Scientist: What surface does this nanobody cover on its target, a DUF4440 domain-containing protein from Methylophilaceae?

The target sequence is: MTNSDFNAVATQLNQAWDAAFNVKDHAQVVSFYDDEATVLPAGAGQVNGKDALLTFWQGAIASGIVDHKLELIHAEADGNLAFQRGHWSAAVVNAEGQRQSFSGNVHLLYRKQADGNWKLLSHIWN

The starting nanobody is: QVQLQESGGGLVQAGGSLRLSCAASGGSISNYPMGWFRQAPGKEREFVAASDWNGDRTYYADSVRGRFTISRDNAKNTVYLEMNSLKPEDTAVYYCAAGALFLGDPLPLENYHFWGQGTQVTVSS

Modelled complex:
Amino acid sequence: MTNSDFNAVATQLNQAWDAAFNVKDHAQVVSFYDDEATVLPAGAGQVNGKDALLTFWQGAIASGIVDHKLELIHAEADGNLAFQRGHWSAAVVNAEGQRQSFSGNVHLLYRKQADGNWKLLSHIWN
Amino acid sequence: QVQLQESGGGLVQAGGSLRLSCAASGGSISNYPMGWFRQAPGKEREFVAASDWNGDRTYYADSVRGRFTISRDNAKNTVYLEMNSLKPEDTAVYYCAAGALFLGDPLPLENYHFWGQGTQVTVSS
């Protein structure tokens, strides 16, 4: 796969992830992750493996995070590994109904599965 | 949405101890990073302590490290602040807060979106 081909793949993966999160389907969000995946959240300890990821993403949705968006900056693939550098944004609506927006940088590492699909192996943001 | 209520404040002599409680309802504390902040009269609200969503990591302001301990009791849906070796400068209204999981460092005030009403701690010399 050429580097320009993976930019299109990463864009589609971003859209699928955002759609799953924004309809509050934490199980579908976790389905995008490799069985050995690690999430490295800003300001928190790492989250290892799918059981912990289910709890983690359910918590993120339950805390009121909405309007999540991943914006691709650059992506490349080499063999069975690929990465993206990107920008994330999201909002939280507080108990008074007030909206606050947040954003930062994200790095995603993917591993190609036996069926040819790409899954998240590592996910870090600040 | 989670609602938070602090209790356990009061008057204590310097060198004494208090345990503050933060009872949560309308949501599970296991879904949130939780923090304690304080505000003395005429001062801005300042960070005291925080716990990530599962309790694996804790953070403390330098002024309270070694004296204060944050902990969780998920069965009671309650967060605690154990305050030992209290000083007059610890006098403040103490607030419990809950943040969101990926909005940055849980230490800054802007990362916490749900707040309790506060409990007064007064440390006499």

Colleague: With each chain numbered sequentially, it covers the target's helix from F56 to S63, neighbouring I65, a loop around A44, and strands bearing W88, V92, F102 and W125. Much of this surface is nonpolar. All structures and binding effects here are computational predictions, with no experimental measurements behind them.

Scientist: One mutant combines F102L and H113A in CDR3. The binder's F102 sits among the target's F21, W57, A60, I65, H68, W88 and W125, while H113 touches target V92 and F102. What happens?

Colleague: The modelled interface improves, and this becomes the parent sequence. L102 still meets target W57, I65, W88 and W125 and keeps a backbone hydrogen bond to W125. A113 only grazes the area around target V92, and binder W53 loses target V47. Smaller side chains may fit more easily, but neither edit can be credited alone.

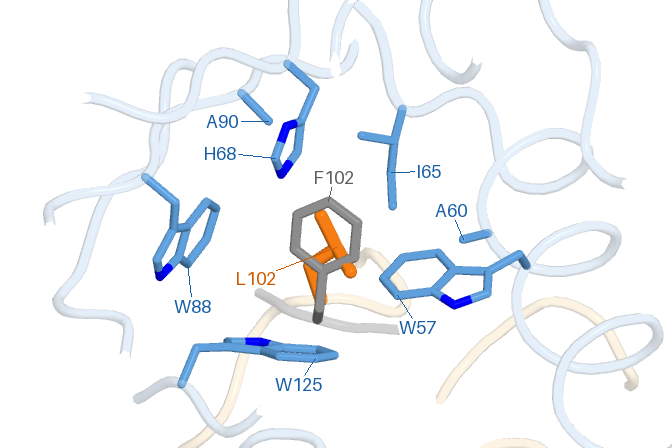
F102L near target W57, I65, W88 and W125, with the old side chain gray, the new one orange and target residues blue. Dashes in these pictures mark polar contacts in a single prediction; some don't hold up in repeat predictions, and the text doesn't count them.

Scientist: What about P33A in CDR1, where the proline has no steady target contact?

Colleague: The modelled interface is essentially unchanged, so the parent sequence stays. Alanine makes no steady contact either, and the loop apparently manages without proline's rigidity.

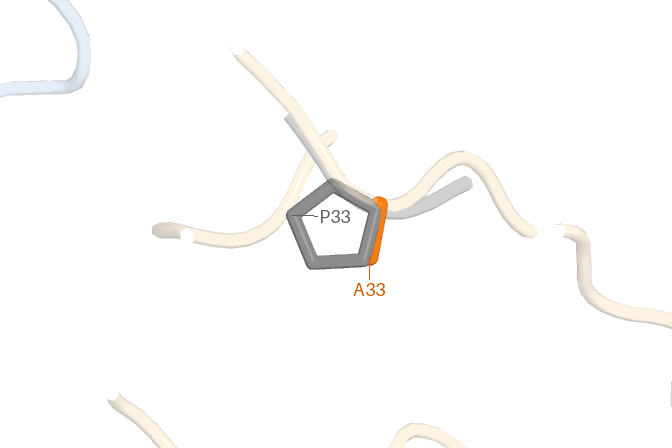
P33A, with no target residue close enough to draw.

Scientist: A113T replaces the alanine that grazes target V92, N94, A95 and Q100. How does it fare?

Colleague: The modelled interface holds level, and the edit is dropped. Threonine rests against target V92, N94 and Q100 and hydrogen-bonds to Q100. Those additions bring no clear gain, perhaps because water can satisfy the same polar groups.

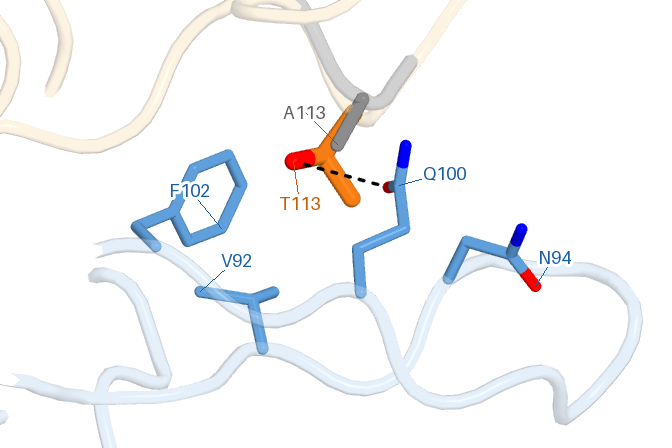
A113T beside target V92, N94, Q100 and F102.

Scientist: L101 in CDR3 lies on the target helix at F56, G59 and A60. What does L101A do?

Colleague: It leaves the modelled interface about where it was, and leucine stays. Alanine reaches only target A60, which suggests that leucine's full length is dispensable.

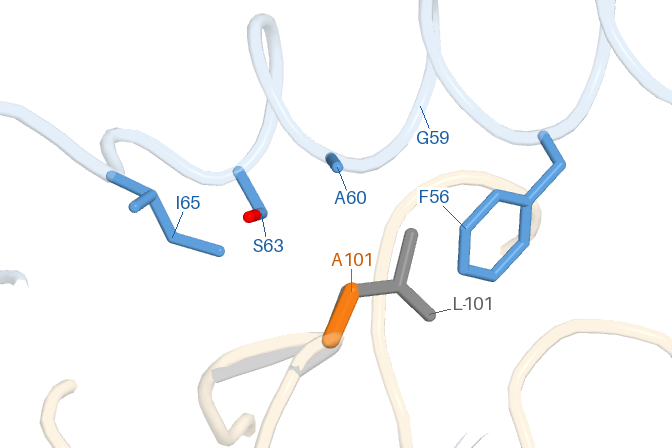
L101A beside target F56, G59 and A60.

Scientist: Y32 in CDR1 rests against target S63. And Y32L?

Colleague: The modelled interface deteriorates sharply. The mutant has no reliable predicted placement, so its contacts are unknown. A branched side chain may be a poor substitute for a flat ring against this helix.

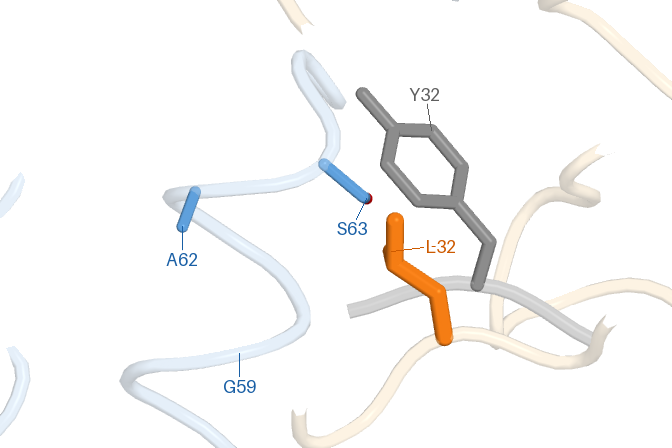
Y32L near target G59, A62 and S63.

Scientist: How about L101N, replacing the leucine on target F56, G59 and A60?

Colleague: Here the modelled interface deteriorates, and the binding arrangement becomes uncertain. Since alanine is tolerated, the likely trouble is a polar amide facing a nonpolar patch.

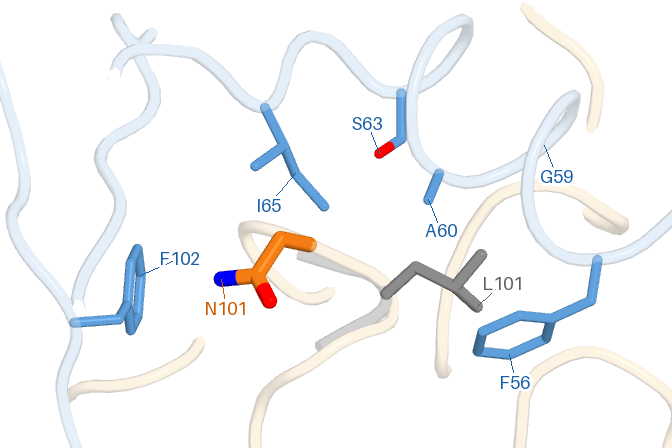
L101N near target F56, G59 and A60.

Scientist: Y32F removes the hydroxyl from the ring touching target S63. What follows?

Colleague: The modelled interface deteriorates, though less than with leucine. Phenylalanine still touches S63, and binder Q1 and G104 gain hydrogen bonds to the target backbone at A95 and A42. These contacts don't explain the loss, but the comparison suggests that both ring and hydroxyl contribute.

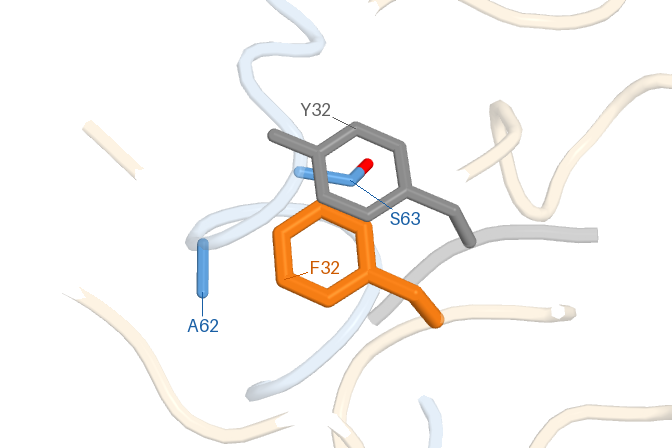
Y32F beside target A62 and S63.

Scientist: Take Y32Q, L101M and L102Y together. The old residues touch, respectively, target S63, the helix around A60, and the cluster of W57, I65, W88 and W125.

Colleague: With that combination the modelled interface deteriorates severely, and no dependable pose emerges. Losing the ring at binder position 32 could be enough, but the edits cannot be separated.

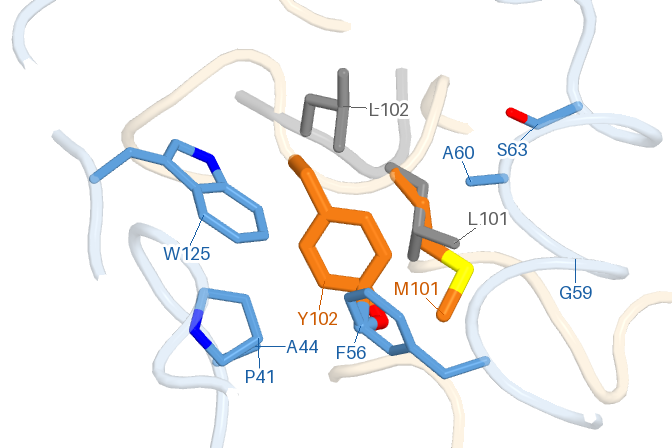
L102Y and L101M near target P41, F56, A60 and W125.

Scientist: What does L101D do in place of the leucine against target F56, G59 and A60?

Colleague: The modelled interface deteriorates greatly, with no trustworthy placement. Burying a charge is generally costlier than burying an amide, which would fit aspartate faring worse than asparagine.

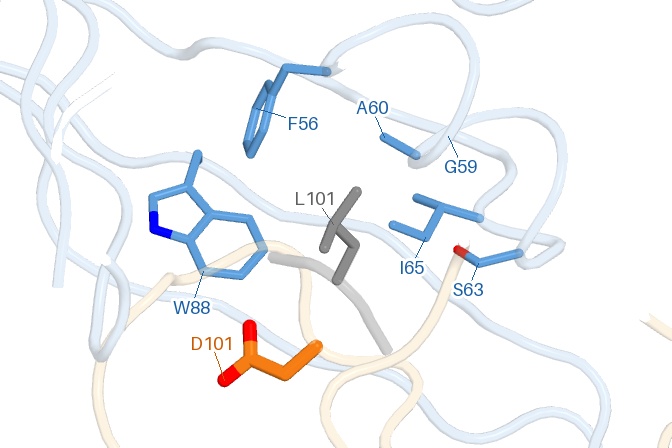
L101D laid onto the earlier design's pose, near target F56, G59 and A60.

Scientist: And Y32S, at the tyrosine against target S63?

Colleague: Again the modelled interface deteriorates steeply, leaving the pose unresolved. A hydroxyl on a short side chain seems unable to replace tyrosine. The parent sequence still carries only F102L and H113A.

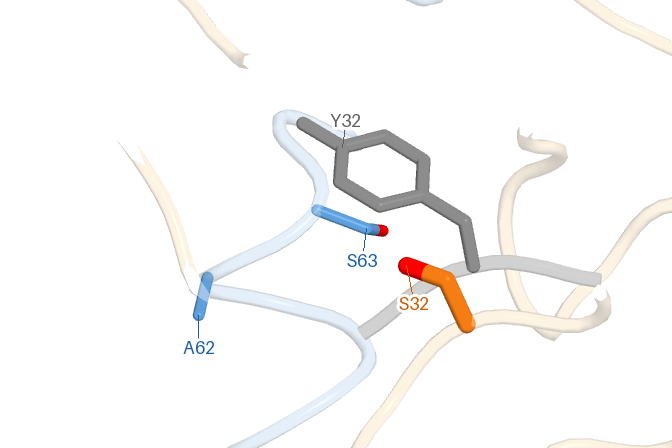
Y32S near target A62 and S63.

Scientist: Consider P33A, W53Y and L102S together. P33 has no steady contact, W53 in CDR2 touches target F56, and L102 meets target W57, I65, W88 and W125.

Colleague: The modelled interface improves, and all three enter the parent sequence. Y53 touches target A44 as well as F56. S102 gives up the hydrophobic cluster and touches target F56, but keeps its backbone bond to W125. Binder L103 now reaches target I65, and the L101 backbone bonds to target S63, so CDR3 may be settling differently. P33A is neutral alone, but no single edit can take the credit.

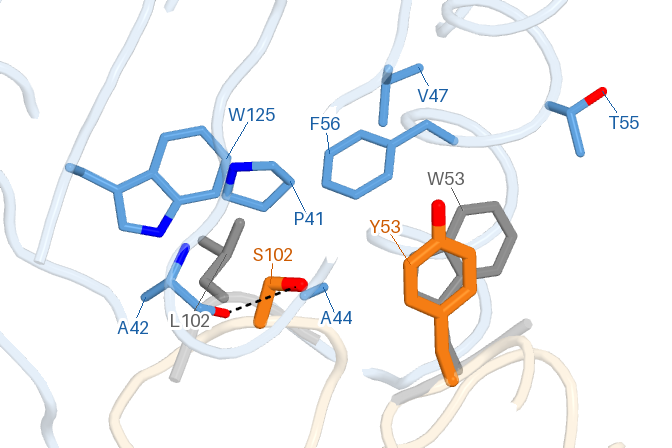
L102S and W53Y near target P41, A42, A44, F56 and W125.

Scientist: N31 in CDR1 touches target G59 and S63. What comes of N31Y?

Colleague: The modelled interface deteriorates markedly, and the nanobody cannot be placed with confidence. A large ring may not fit so close to the helix.

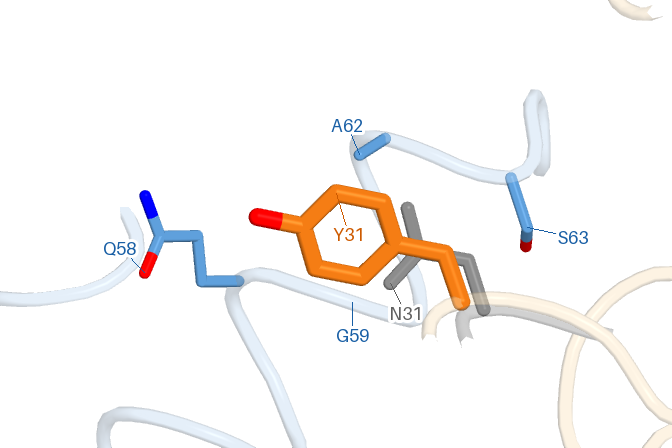
N31Y near target Q58, G59, A62 and S63.

Scientist: G104 in CDR3 just brushes target A42 and G43. How does G104V compare?

Colleague: The modelled interface shows no real change, so glycine stays. Valine reaches target W88 and F102, and binder L103 gains a backbone bond to target W125. The added packing may be offset by restricting the loop's backbone.

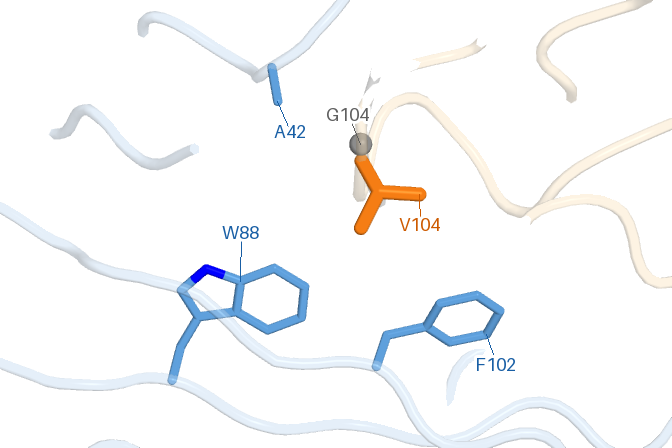
G104V near target A42, W88 and F102.

Scientist: D52 in CDR2 sits against target A44. What about D52S?

Colleague: The modelled interface improves greatly, and the edit joins the parent sequence. Serine still touches A44, while binder D56 gains a hydrogen bond to the target's G45 backbone and binder Y59 settles against target G43. Removing a charge beside this uncharged loop probably lets CDR2 fit more snugly.

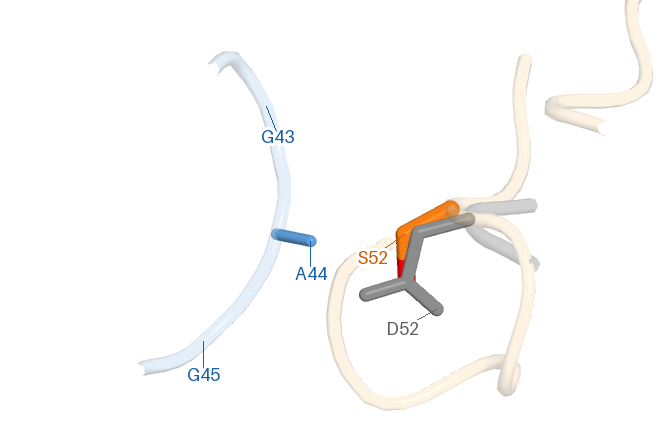
D52S beside target G43, A44 and G45.

Scientist: A100 in CDR3 touches target I65. What is the effect of A100H?

Colleague: The modelled interface deteriorates badly. Histidine contacts target A60, S63 and I65 and bonds to the A60 backbone. However, binder L101 shifts to target A44, losing G59, A60 and its bond to S63. The ring seems to push its neighbour off the helix.

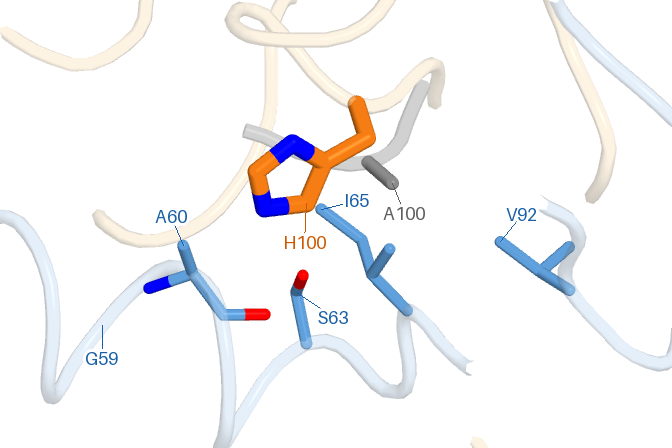
A100H among target G59, A60, S63 and I65.

Scientist: And A100L, at that same alanine against target I65?

Colleague: The modelled interface deteriorates heavily here too, with no convincing pose. Polar and nonpolar replacements both fare poorly, which points to limited room.

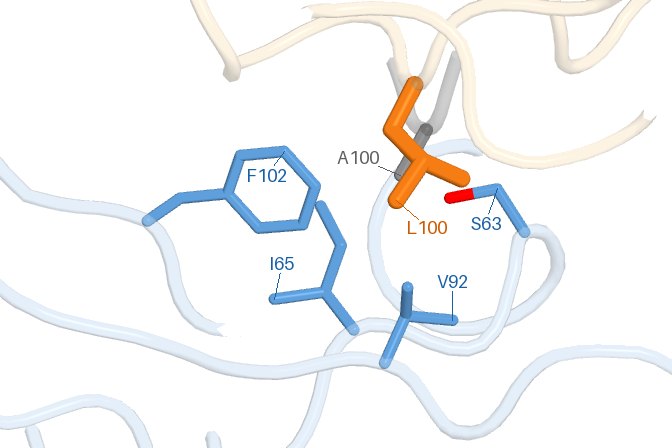
A100L near target S63, I65, V92 and F102.

Scientist: G99 in CDR3 has no steady target contact. What does G99L do?

Colleague: It improves the modelled interface and is kept in the parent sequence. Leucine has no steady target contact either, but binder A100 now also touches target S63. The benefit may be indirect, through support of the loop's shape.

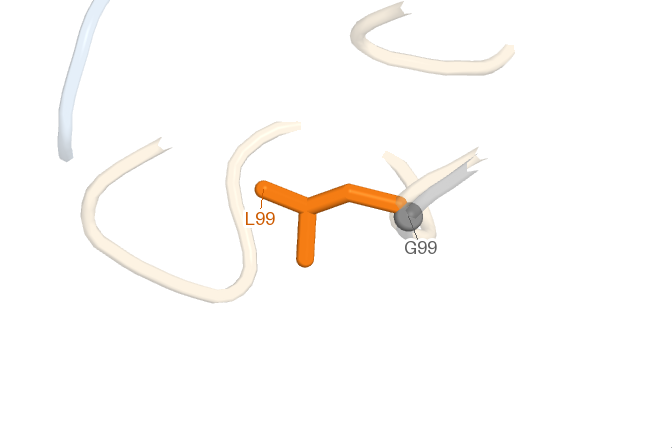
G99L, with no target residue close enough to draw.

Scientist: A113 now rests on target V92. How does A113G fare?

Colleague: The modelled interface deteriorates substantially, so alanine stays. Glycine loses V92 and only skims target N94 and Q100. Since threonine is tolerated, some side chain seems necessary, either to cover V92 or to steady the backbone.

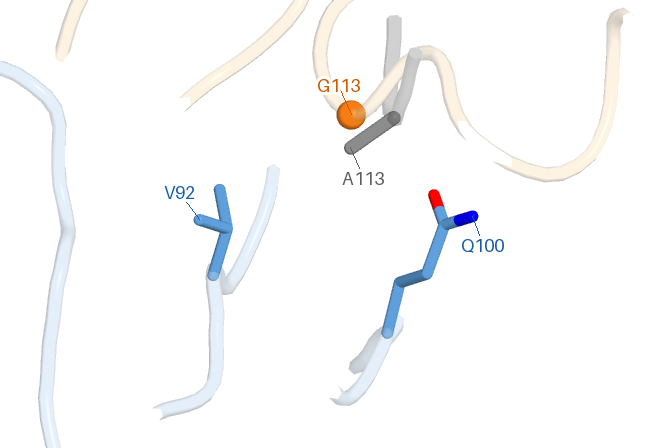
A113G near target V92 and Q100.

Scientist: Which design is best overall?

Colleague: The one carrying P33A, D52S, W53Y, G99L, F102S and H113A relative to the start. Its modelled interface improves greatly on the original and is confidently predicted.

Its sequence is: QVQLQESGGGLVQAGGSLRLSCAASGGSISNYAMGWFRQAPGKEREFVAASSYNGDRTYYADSVRGRFTISRDNAKNTVYLEMNSLKPEDTAVYYCAALALSLGDPLPLENYAFWGQGTQVTVSS

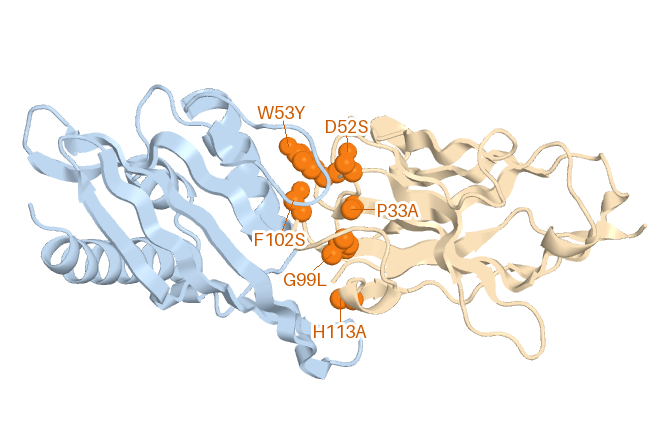
The final complex, with the target pale blue, the binder pale orange and side chains that differ from the start as orange spheres.

Scientist: So what does this target want from a binder?

Colleague: Along the target helix, the predictions favor tyrosine at binder position 32, a small alanine at 100 and a nonpolar residue at 101. Against the target's G43 to G45 loop, they favor small, uncharged S52, with binder D56 and Y59 hydrogen-bonding to the target backbone and Y53 spanning target A44 and F56.

Over the strands, binder L103 covers target W88 and F102, while binder A113 and F114 cover V92. Binder position 102 keeps its backbone bond to target W125 with large or small side chains, and leucine at 99 appears to help from behind the interface.

The predictions argue against bulk at binder positions 31 and 100, replacing Y32, polar or charged side chains at 101, aspartate at 52 and glycine at 113. They favor a close fit that preserves neighbouring contacts over simply adding new ones.